# A minibinder against ethyl tert-butyl ether degradation protein EthD

Target, EthD: MYTRSAIFEGRIHAGREEEFFRIVEEKLLPVWKRMPNAQAVRVMRTERTDPDAAAIIMVQEIDYPSMEAVEEALVSPVRLEGRVLTDEMMSMCDGRFYHLVYSRVA

Starting minibinder: GAAKAAKDSLLGVVAQIKDEGLRKELADAIEEVYAEYPGDAFFKVLLPVLARLVPAALADPNLSPADKRLVNEIARVFNIHYDPFEAEQRRKNQ

Backbone model:
């Protein structure tokens, strides 16, 4: 079991939080659910962090059955659509996003 | 450089498409973007163009299965040459 996570770090521009999460729910989530080989998709909005932690807006996770399944998803046509929408969404914030791939330890 | 290698690889796949209208549309789009943006901006400018053209072609019920496989290959070639995960990791490792 593998999970690829997208970490959205930064600050949403003042007054645009509802628009940001509307785009996530209405545009991005449907695309993420179509990623090849995806077994589950989770999107978590940050409610609170420790005072000295990085400012994380949101975490997205997609579960895959293997690293080969991850790599196949990353070269798919669906990823093109996701990249465009993510870049547009990120124009509403001062920040960046990056990915981690986890293997299950326990 | 990297943009020229990606352009050449993409055009090589496009040239195999049998549907003349699709072949021309894809080739023209890639050539036009490269002519205007031959450096690192090539990928950023081409991305939204392919994100429109590739899904539209795959949704066309009249496009042959062979040509749909080539359109999928265009997406694969683009994603390999333009990998935000790898670019982001290189930036963090500086």
């Amino acid at each position: 079991m593998y999970t690829r996570s997208a970490i959205f770090e930064g600050r949403i521009h003042a007054g645009r939080e509802e628009e940001f999460f509307r785009i996530v729910e209405e545009k991005l989530l449907p695309v993420w659910k179509r990623m090849p080989n995806a077994q589950a998709v989770r999107v978590m909005r940050t409610e609170r962090t420790d005072p000295d932690a990085a400012a994380i807006i949101m975490v997205q996770e997609i579960d895959y059955p293997s690293m080969e399944a991850v790599e196949e998803a990353l070269v798919s046509p669906v990823r093109l659509e996701g990249r465009v929408l993510t870049d547009e969404m990120m124009s509403m914030c001062d920040g960046r996003f990056y990915h981690l791939v986890y293997s299950r330890v326990a | 450089g990297a943009a020229k290698a990606a352009k050449d690889s993409l055009l090589g796949v496009v040239a195999q498409i049998k549907d003349e209208g699709l072949r021309k549309e894809l080739a023209d789009a890639i050539e036009e973007v490269y002519a205007e943006y031959p450096g690192d901006a090539f990928f950023k400018v081409l991305l939204p163009v392919l994100a429109r053209l590739v899904p539209a072609a795959l949704a066309d019920p009249n496009l042959s299965p062979a040509d749909k496989r080539l359109v999928n290959e265009i997406a694969r070639v683009f994603n390999i040459h333009y990998d935000p995960f790898e670019a982001e990791q290189r930036r963090k490792n500086q």

All structures and binding effects described here are computational predictions, not measurements.

## Helix 4 and the target's V75–P77 segment

The first mutant, A75Y, replaces an alanine in binder helix 4 that rests against target P77. Predicted binding is much weaker than for the starting design, which serves as the baseline. The mutant cannot be placed reliably on the target, so its contacts are unknown. A methyl group allows a helix to approach a proline ring closely, and tyrosine probably needs more room than this spot offers.

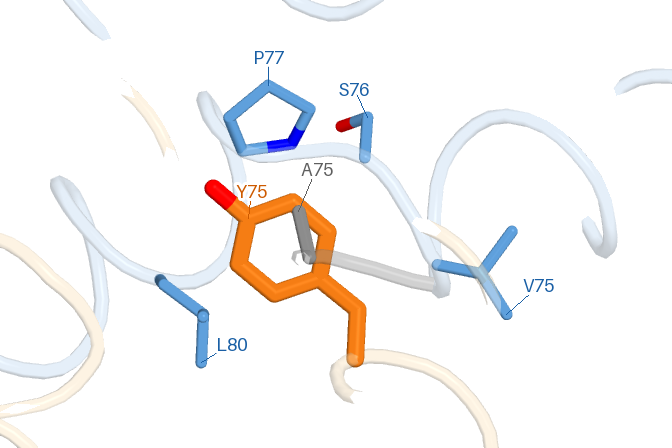
A75Y beside target V75, S76, P77 and L80, with the old side chain in gray, the new one in orange and target residues in blue. Dashes in these pictures mark polar contacts in a single prediction; a bond that most other predictions lack is treated as absent in the text.

N79D alters a binder asparagine that touches target L74 and V75 and hydrogen-bonds to the backbone of V75 and S76. The predicted effect is strongly negative, and no dependable binding mode emerges. Aspartate has nearly the same shape as asparagine, but its side chain is charged and cannot donate a hydrogen bond. Either difference could be costly next to backbone carbonyls and nonpolar side chains.

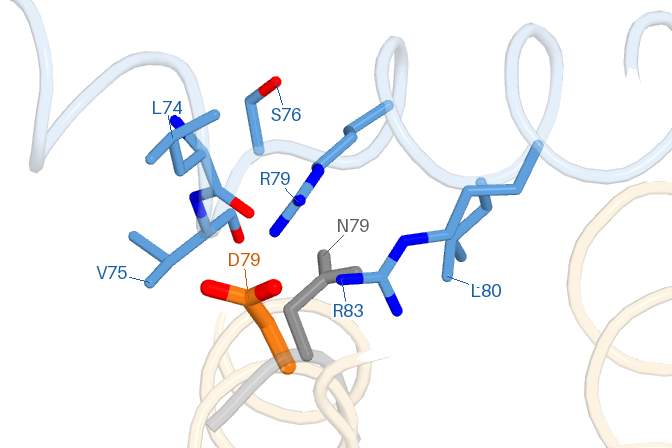
N79D superposed on the baseline pose, with target L74, V75, S76, R79, L80 and R83.

A75E returns to the binder alanine that meets target P77. This mutant ranks far worse, again without a trustworthy model of the complex. Glutamate and tyrosine differ chemically but are both much larger than alanine, so crowding is the simplest shared explanation. Burying a carboxylate may add to the penalty.

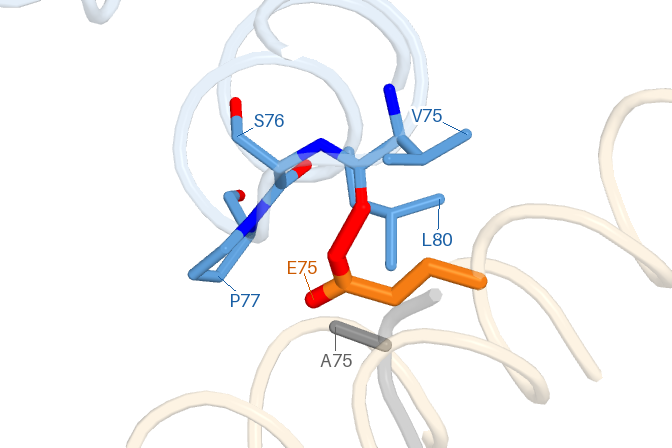
A75E with target V75, S76, P77 and L80.

One helical turn away, N72Q lengthens a binder side chain that only grazes target P77. It is expected to reduce affinity sharply, and the binder's placement becomes uncertain. The amide is retained and just one methylene is added, so the faint original contact does not explain a loss this large.

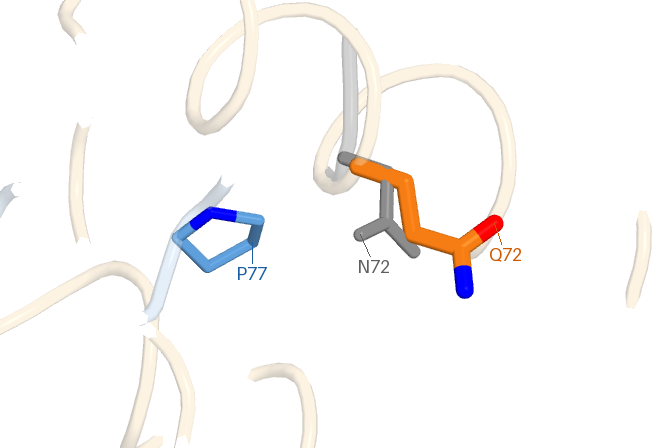
N72Q superposed on the baseline pose, next to target P77.

## The charged edge and helix 1

D83R reverses the charge of a binder aspartate that forms a salt bridge with target R79. The replacement is predicted to be deleterious. The new arginine pairs with target E71 instead, and binder I80 loses its contact with target V75. The new pairing apparently does not make up for the old one, perhaps because it brings a positive charge near target R79 and R83.

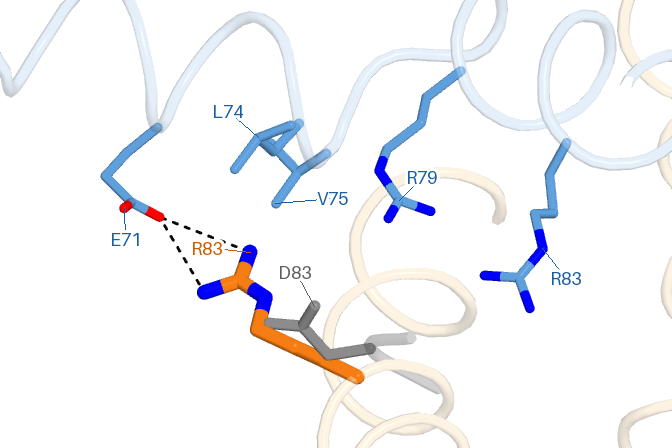
D83R with target E71, L74, V75, R79 and R83.

A6L lies in binder helix 1, where the alanine has no persistent contact with the target. Predicted binding is stronger, and A6L becomes part of the baseline. The leucine also stays clear of the target, although binder N79 gains a contact with target R79. Any benefit is presumably indirect, perhaps through the packing of the binder's own helices, and the contacts do not establish its cause.

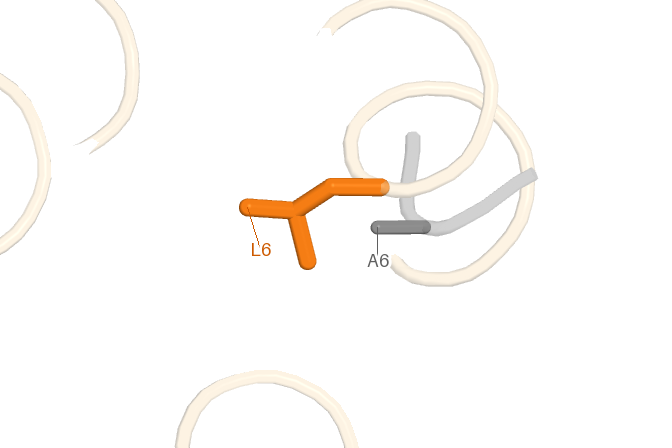
A6L in binder helix 1, with no target residue near enough to be drawn.

## The surface around target L80 and R83

In binder helix 3, L47W replaces a leucine that lies against target L80, R83 and V84. The mutant ranks far below the new baseline and has no well-defined position on the target. Leucine suits a surface made of aliphatic side chains and the hydrocarbon stem of an arginine. Tryptophan is also hydrophobic, but its broad, rigid indole is probably too large for this space.

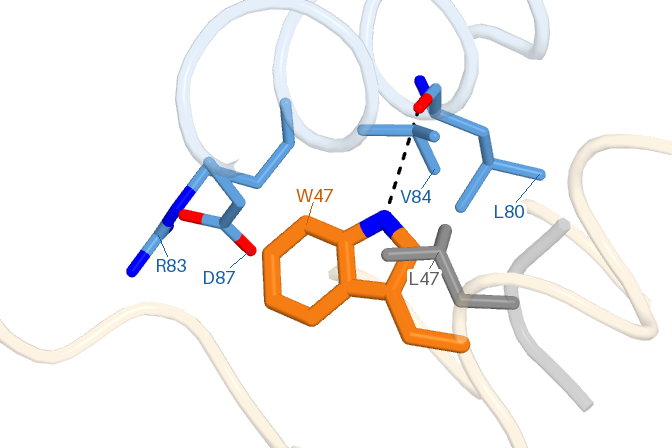
L47W with target L80, R83, V84 and D87.

F78M exchanges the helix 4 phenylalanine that contacts target L80 for a flexible chain. A large drop in affinity is predicted. The methionine only brushes L80, and binder V54 loses its own contact with that leucine. Binder N79 gains a contact with target L74, but the salt bridge that the baseline now has between binder D83 and target R83 disappears. The ring may therefore both cover L80 and hold neighboring parts of the binder in position.

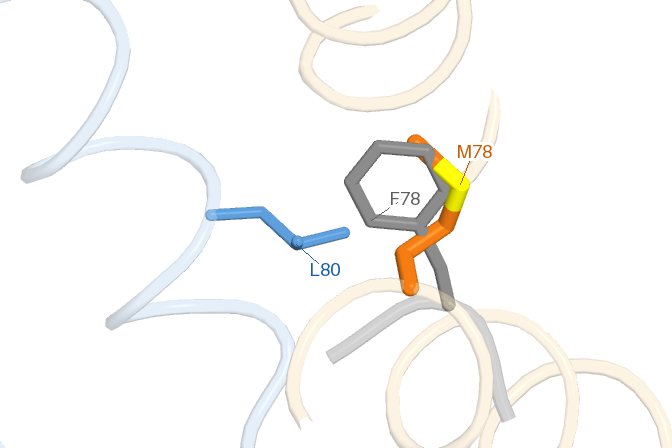
F78M beside target L80.

Y82E puts an acid in place of the binder tyrosine that leans on target R83. Predicted binding is far weaker. Rather than pairing with the arginine, the glutamate makes no lasting target contact. Binder F43 now touches target R83, but binder D83 loses its salt bridges to target R79 and R83, and the backbone hydrogen bond between binder R76 and target V75 is lost. An aromatic face seems to support this arginine and its surroundings in a way that an opposite charge alone does not.

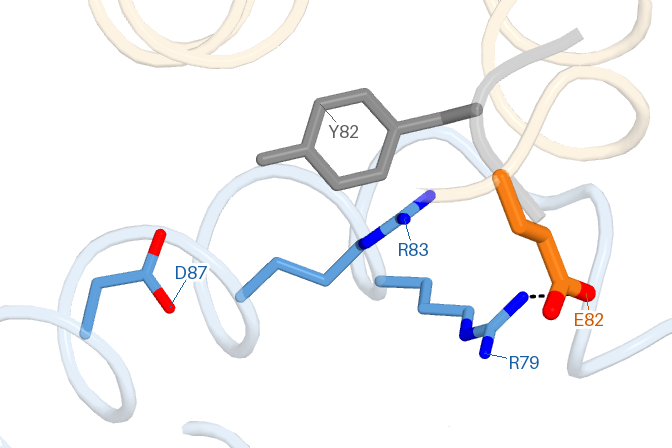
Y82E with target R79, R83 and D87.

V54Y enlarges a helix 3 valine that touches target P77 and L80. The replacement is predicted to be neutral and is not carried forward. The tyrosine keeps the P77 contact, hydrogen-bonds to that residue's backbone, and both touches and hydrogen-bonds to target E81. Binder E86 also reaches target F97. However, position 54 no longer contacts L80, and binder P55 separates from E81, so the gains and losses plausibly cancel.

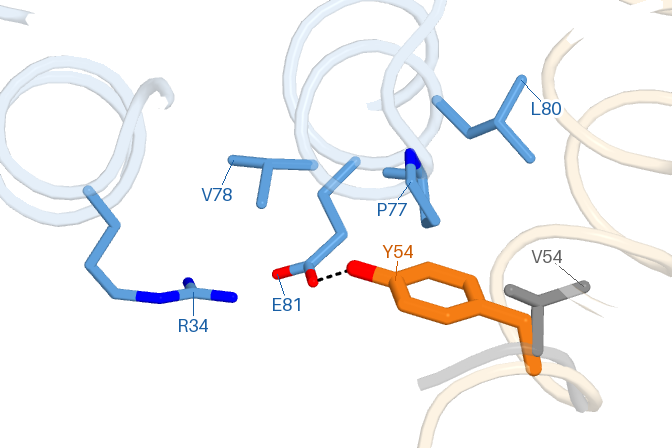
V54Y with target R34, P77, V78, L80 and E81.

## Helix 4 and the target arginines

N79D is next made on the baseline that carries A6L. Here the binder asparagine hydrogen-bonds to the backbone of target V75 and S76, touches target V75 and R79, and also hydrogen-bonds to target R83. Once more the predicted effect is strongly negative, with no reliable arrangement of the complex. Nearby arginines might seem to invite an acid, but the result suggests that a neutral side chain able to donate a hydrogen bond matters more here.

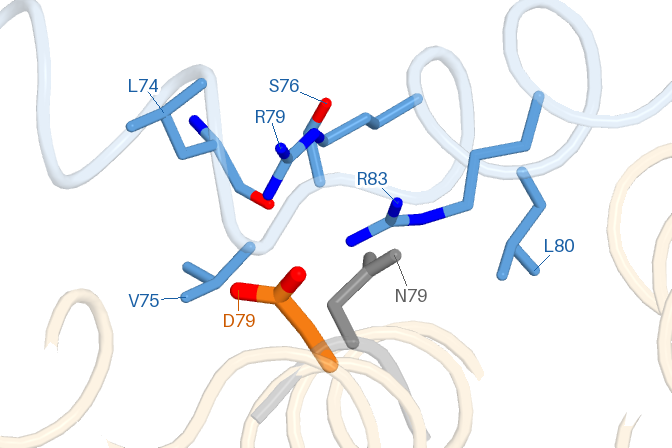
N79D superposed on the baseline pose, among target L74, V75, S76, R79, L80 and R83.

D83N removes the charge from the binder aspartate that bridges target R79 and R83, while preserving its size. This mutant ranks worse. The asparagine keeps no stable contact with the target. Together with D83R, this points to negative charge as the useful property at this position.

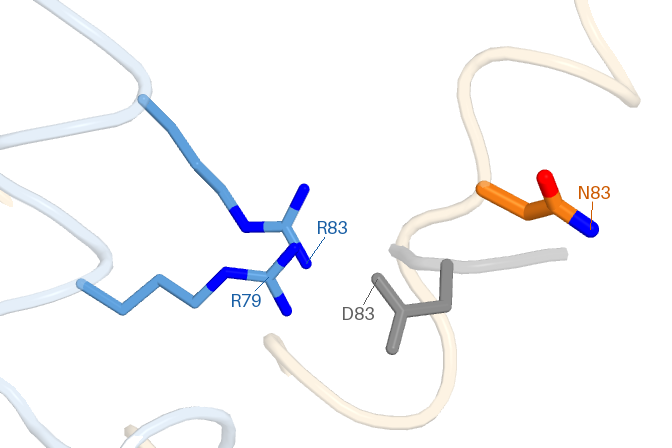
D83N with target R79 and R83.

N79H introduces an imidazole in place of the binder amide that lies against target V75 and R79 and hydrogen-bonds to R83 and the V75–S76 backbone. It is expected to enhance affinity and joins A6L in the baseline. The histidine retains hydrogen bonds to the target's S76 backbone and R83, though not to the V75 backbone, and its ring contacts target L74, V75, R79, L80 and R83. Like asparagine, and unlike aspartate, neutral histidine can both donate and accept hydrogen bonds. It probably gains by combining that ability with a larger surface that fills the site more completely.

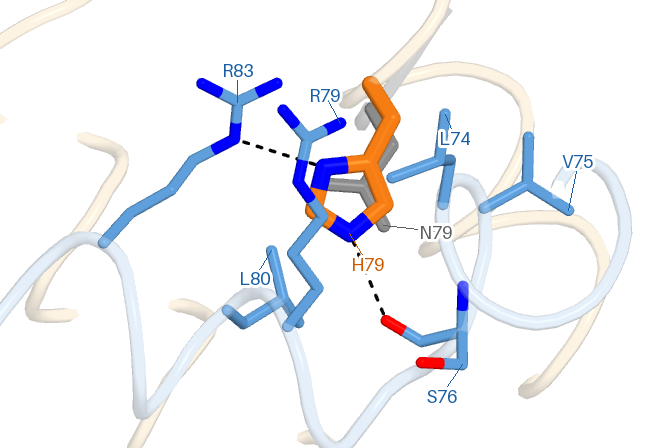
N79H with target L74, V75, S76, R79, L80 and R83.

## The nonpolar patch at target P77 and L80

A51M extends a helix 3 alanine that sits against target L80. Relative to the baseline with both retained replacements, predicted binding is much weaker. The methionine reaches target L80, E81 and V84, but binder P55 loses target E81 and binder N72 loses target P77. The longer side chain may act as a wedge, making contacts of its own while disturbing the fit elsewhere.

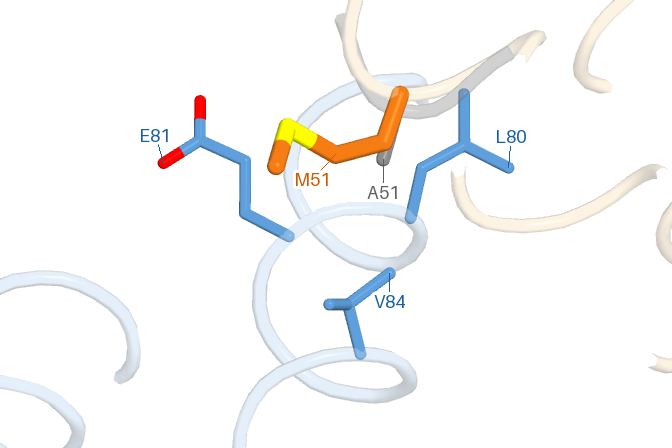
A51M with target L80, E81 and V84.

F78L offers a branched aliphatic substitute for the binder ring that meets target L80. It is predicted to be highly deleterious, and the modelled complex is too uncertain to interpret. Since methionine also ranks far below phenylalanine, hydrophobicity alone appears insufficient. The size and flat shape of the ring are the likely requirements.

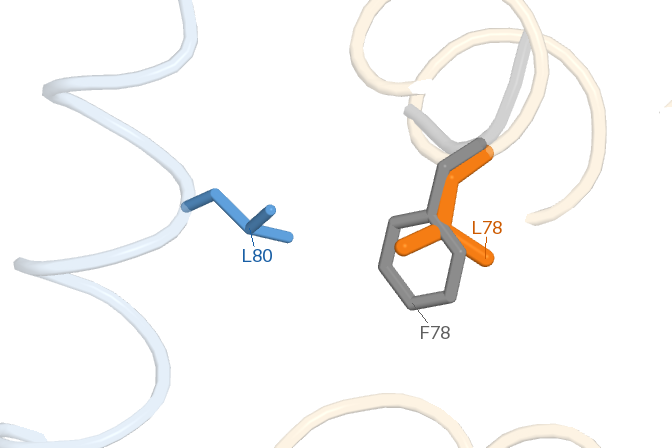
F78L beside target L80.

V54M replaces the compact binder valine between target P77 and L80 with a longer, unbranched side chain. The predicted effect is negative. Methionine keeps the L80 contact but gives up P77, whereas the neutral tyrosine replacement keeps P77 and adds polar interactions. The comparison suggests that the proline contact is worth preserving, and that methionine supplies nothing to offset its loss.

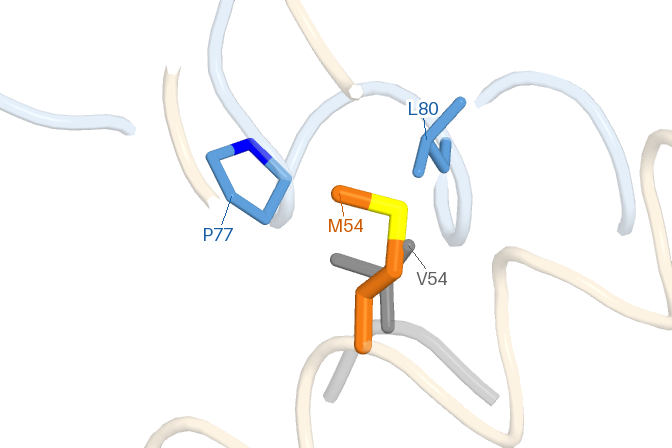
V54M with target P77 and L80.

## Helix 1 and the interface rim

S9E adds a negative charge to binder helix 1, at a serine with no sustained target contact. The mutant ranks about level with the baseline, and the serine is kept. The glutamate does not engage the target either, consistent with a position that contributes little to recognition.

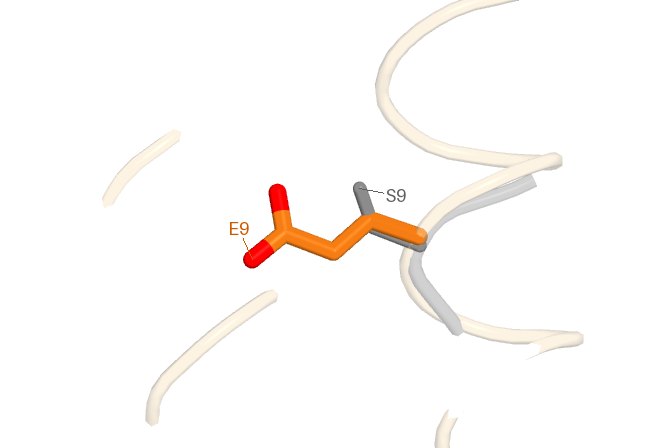
S9E in binder helix 1, with no target residue within drawing range.

D83E lengthens the binder acid that pairs with target R79 and R83. Predicted binding is essentially unchanged, so the aspartate stays. Glutamate forms the same salt bridges, probably because the flexible arginines can adjust to its extra reach. Charge appears to matter more than exact length.

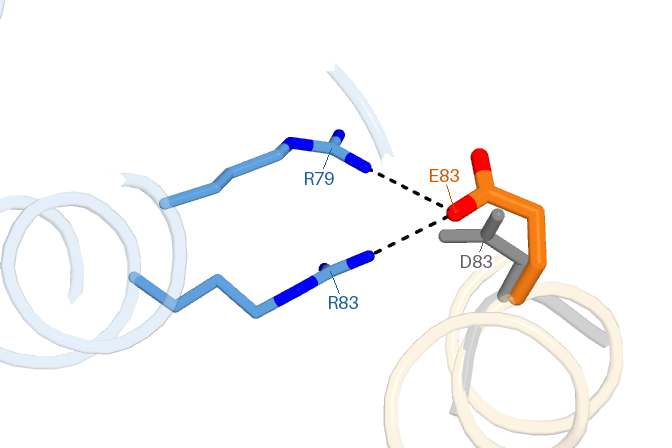
D83E with target R79 and R83.

## What the target favors

The best design overall is A6L+N79H, which ranks far better than the starting design and has a confidently predicted interface.

Final minibinder: GAAKALKDSLLGVVAQIKDEGLRKELADAIEEVYAEYPGDAFFKVLLPVLARLVPAALADPNLSPADKRLVNEIARVFHIHYDPFEAEQRRKNQ

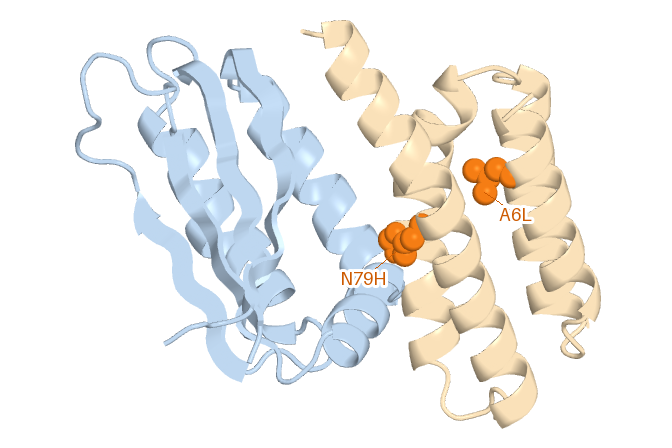
The final complex, with the target in pale blue, the binder in pale orange and the side chains at positions changed by A6L+N79H as orange spheres.

The predictions favor a close fit of binder helices 3 and 4 around target P77, L80 and V84. Alanine is preferred at binder positions 51 and 75, leucine at 47 and phenylalanine at 78. Position 54 is well served by valine and tolerates tyrosine, both of which reach target P77. Asparagine is favored over glutamine at 72, and leucine over alanine at 6, although the contacts explain neither preference.

Beside the target's L74–S76 segment, the predictions favor a side chain at binder position 79 that can donate a hydrogen bond and make close contacts, with histidine ahead of asparagine. Target R79 and R83 are best met by an acid at binder position 83, either aspartate or glutamate, with the ring of binder Y82 against R83. The final model also pairs binder K44 with target D87 and binder E86 with target R83, though neither binder position is tested by replacement.

The changes predicted to be harmful are added bulk at binder positions 47, 51 and 75, methionine at 54, loss of the ring at 78 or 82, aspartate at 79, and loss of the negative charge at 83. On this surface, new contacts and complementary charges are expected to help only when they preserve the surrounding fit.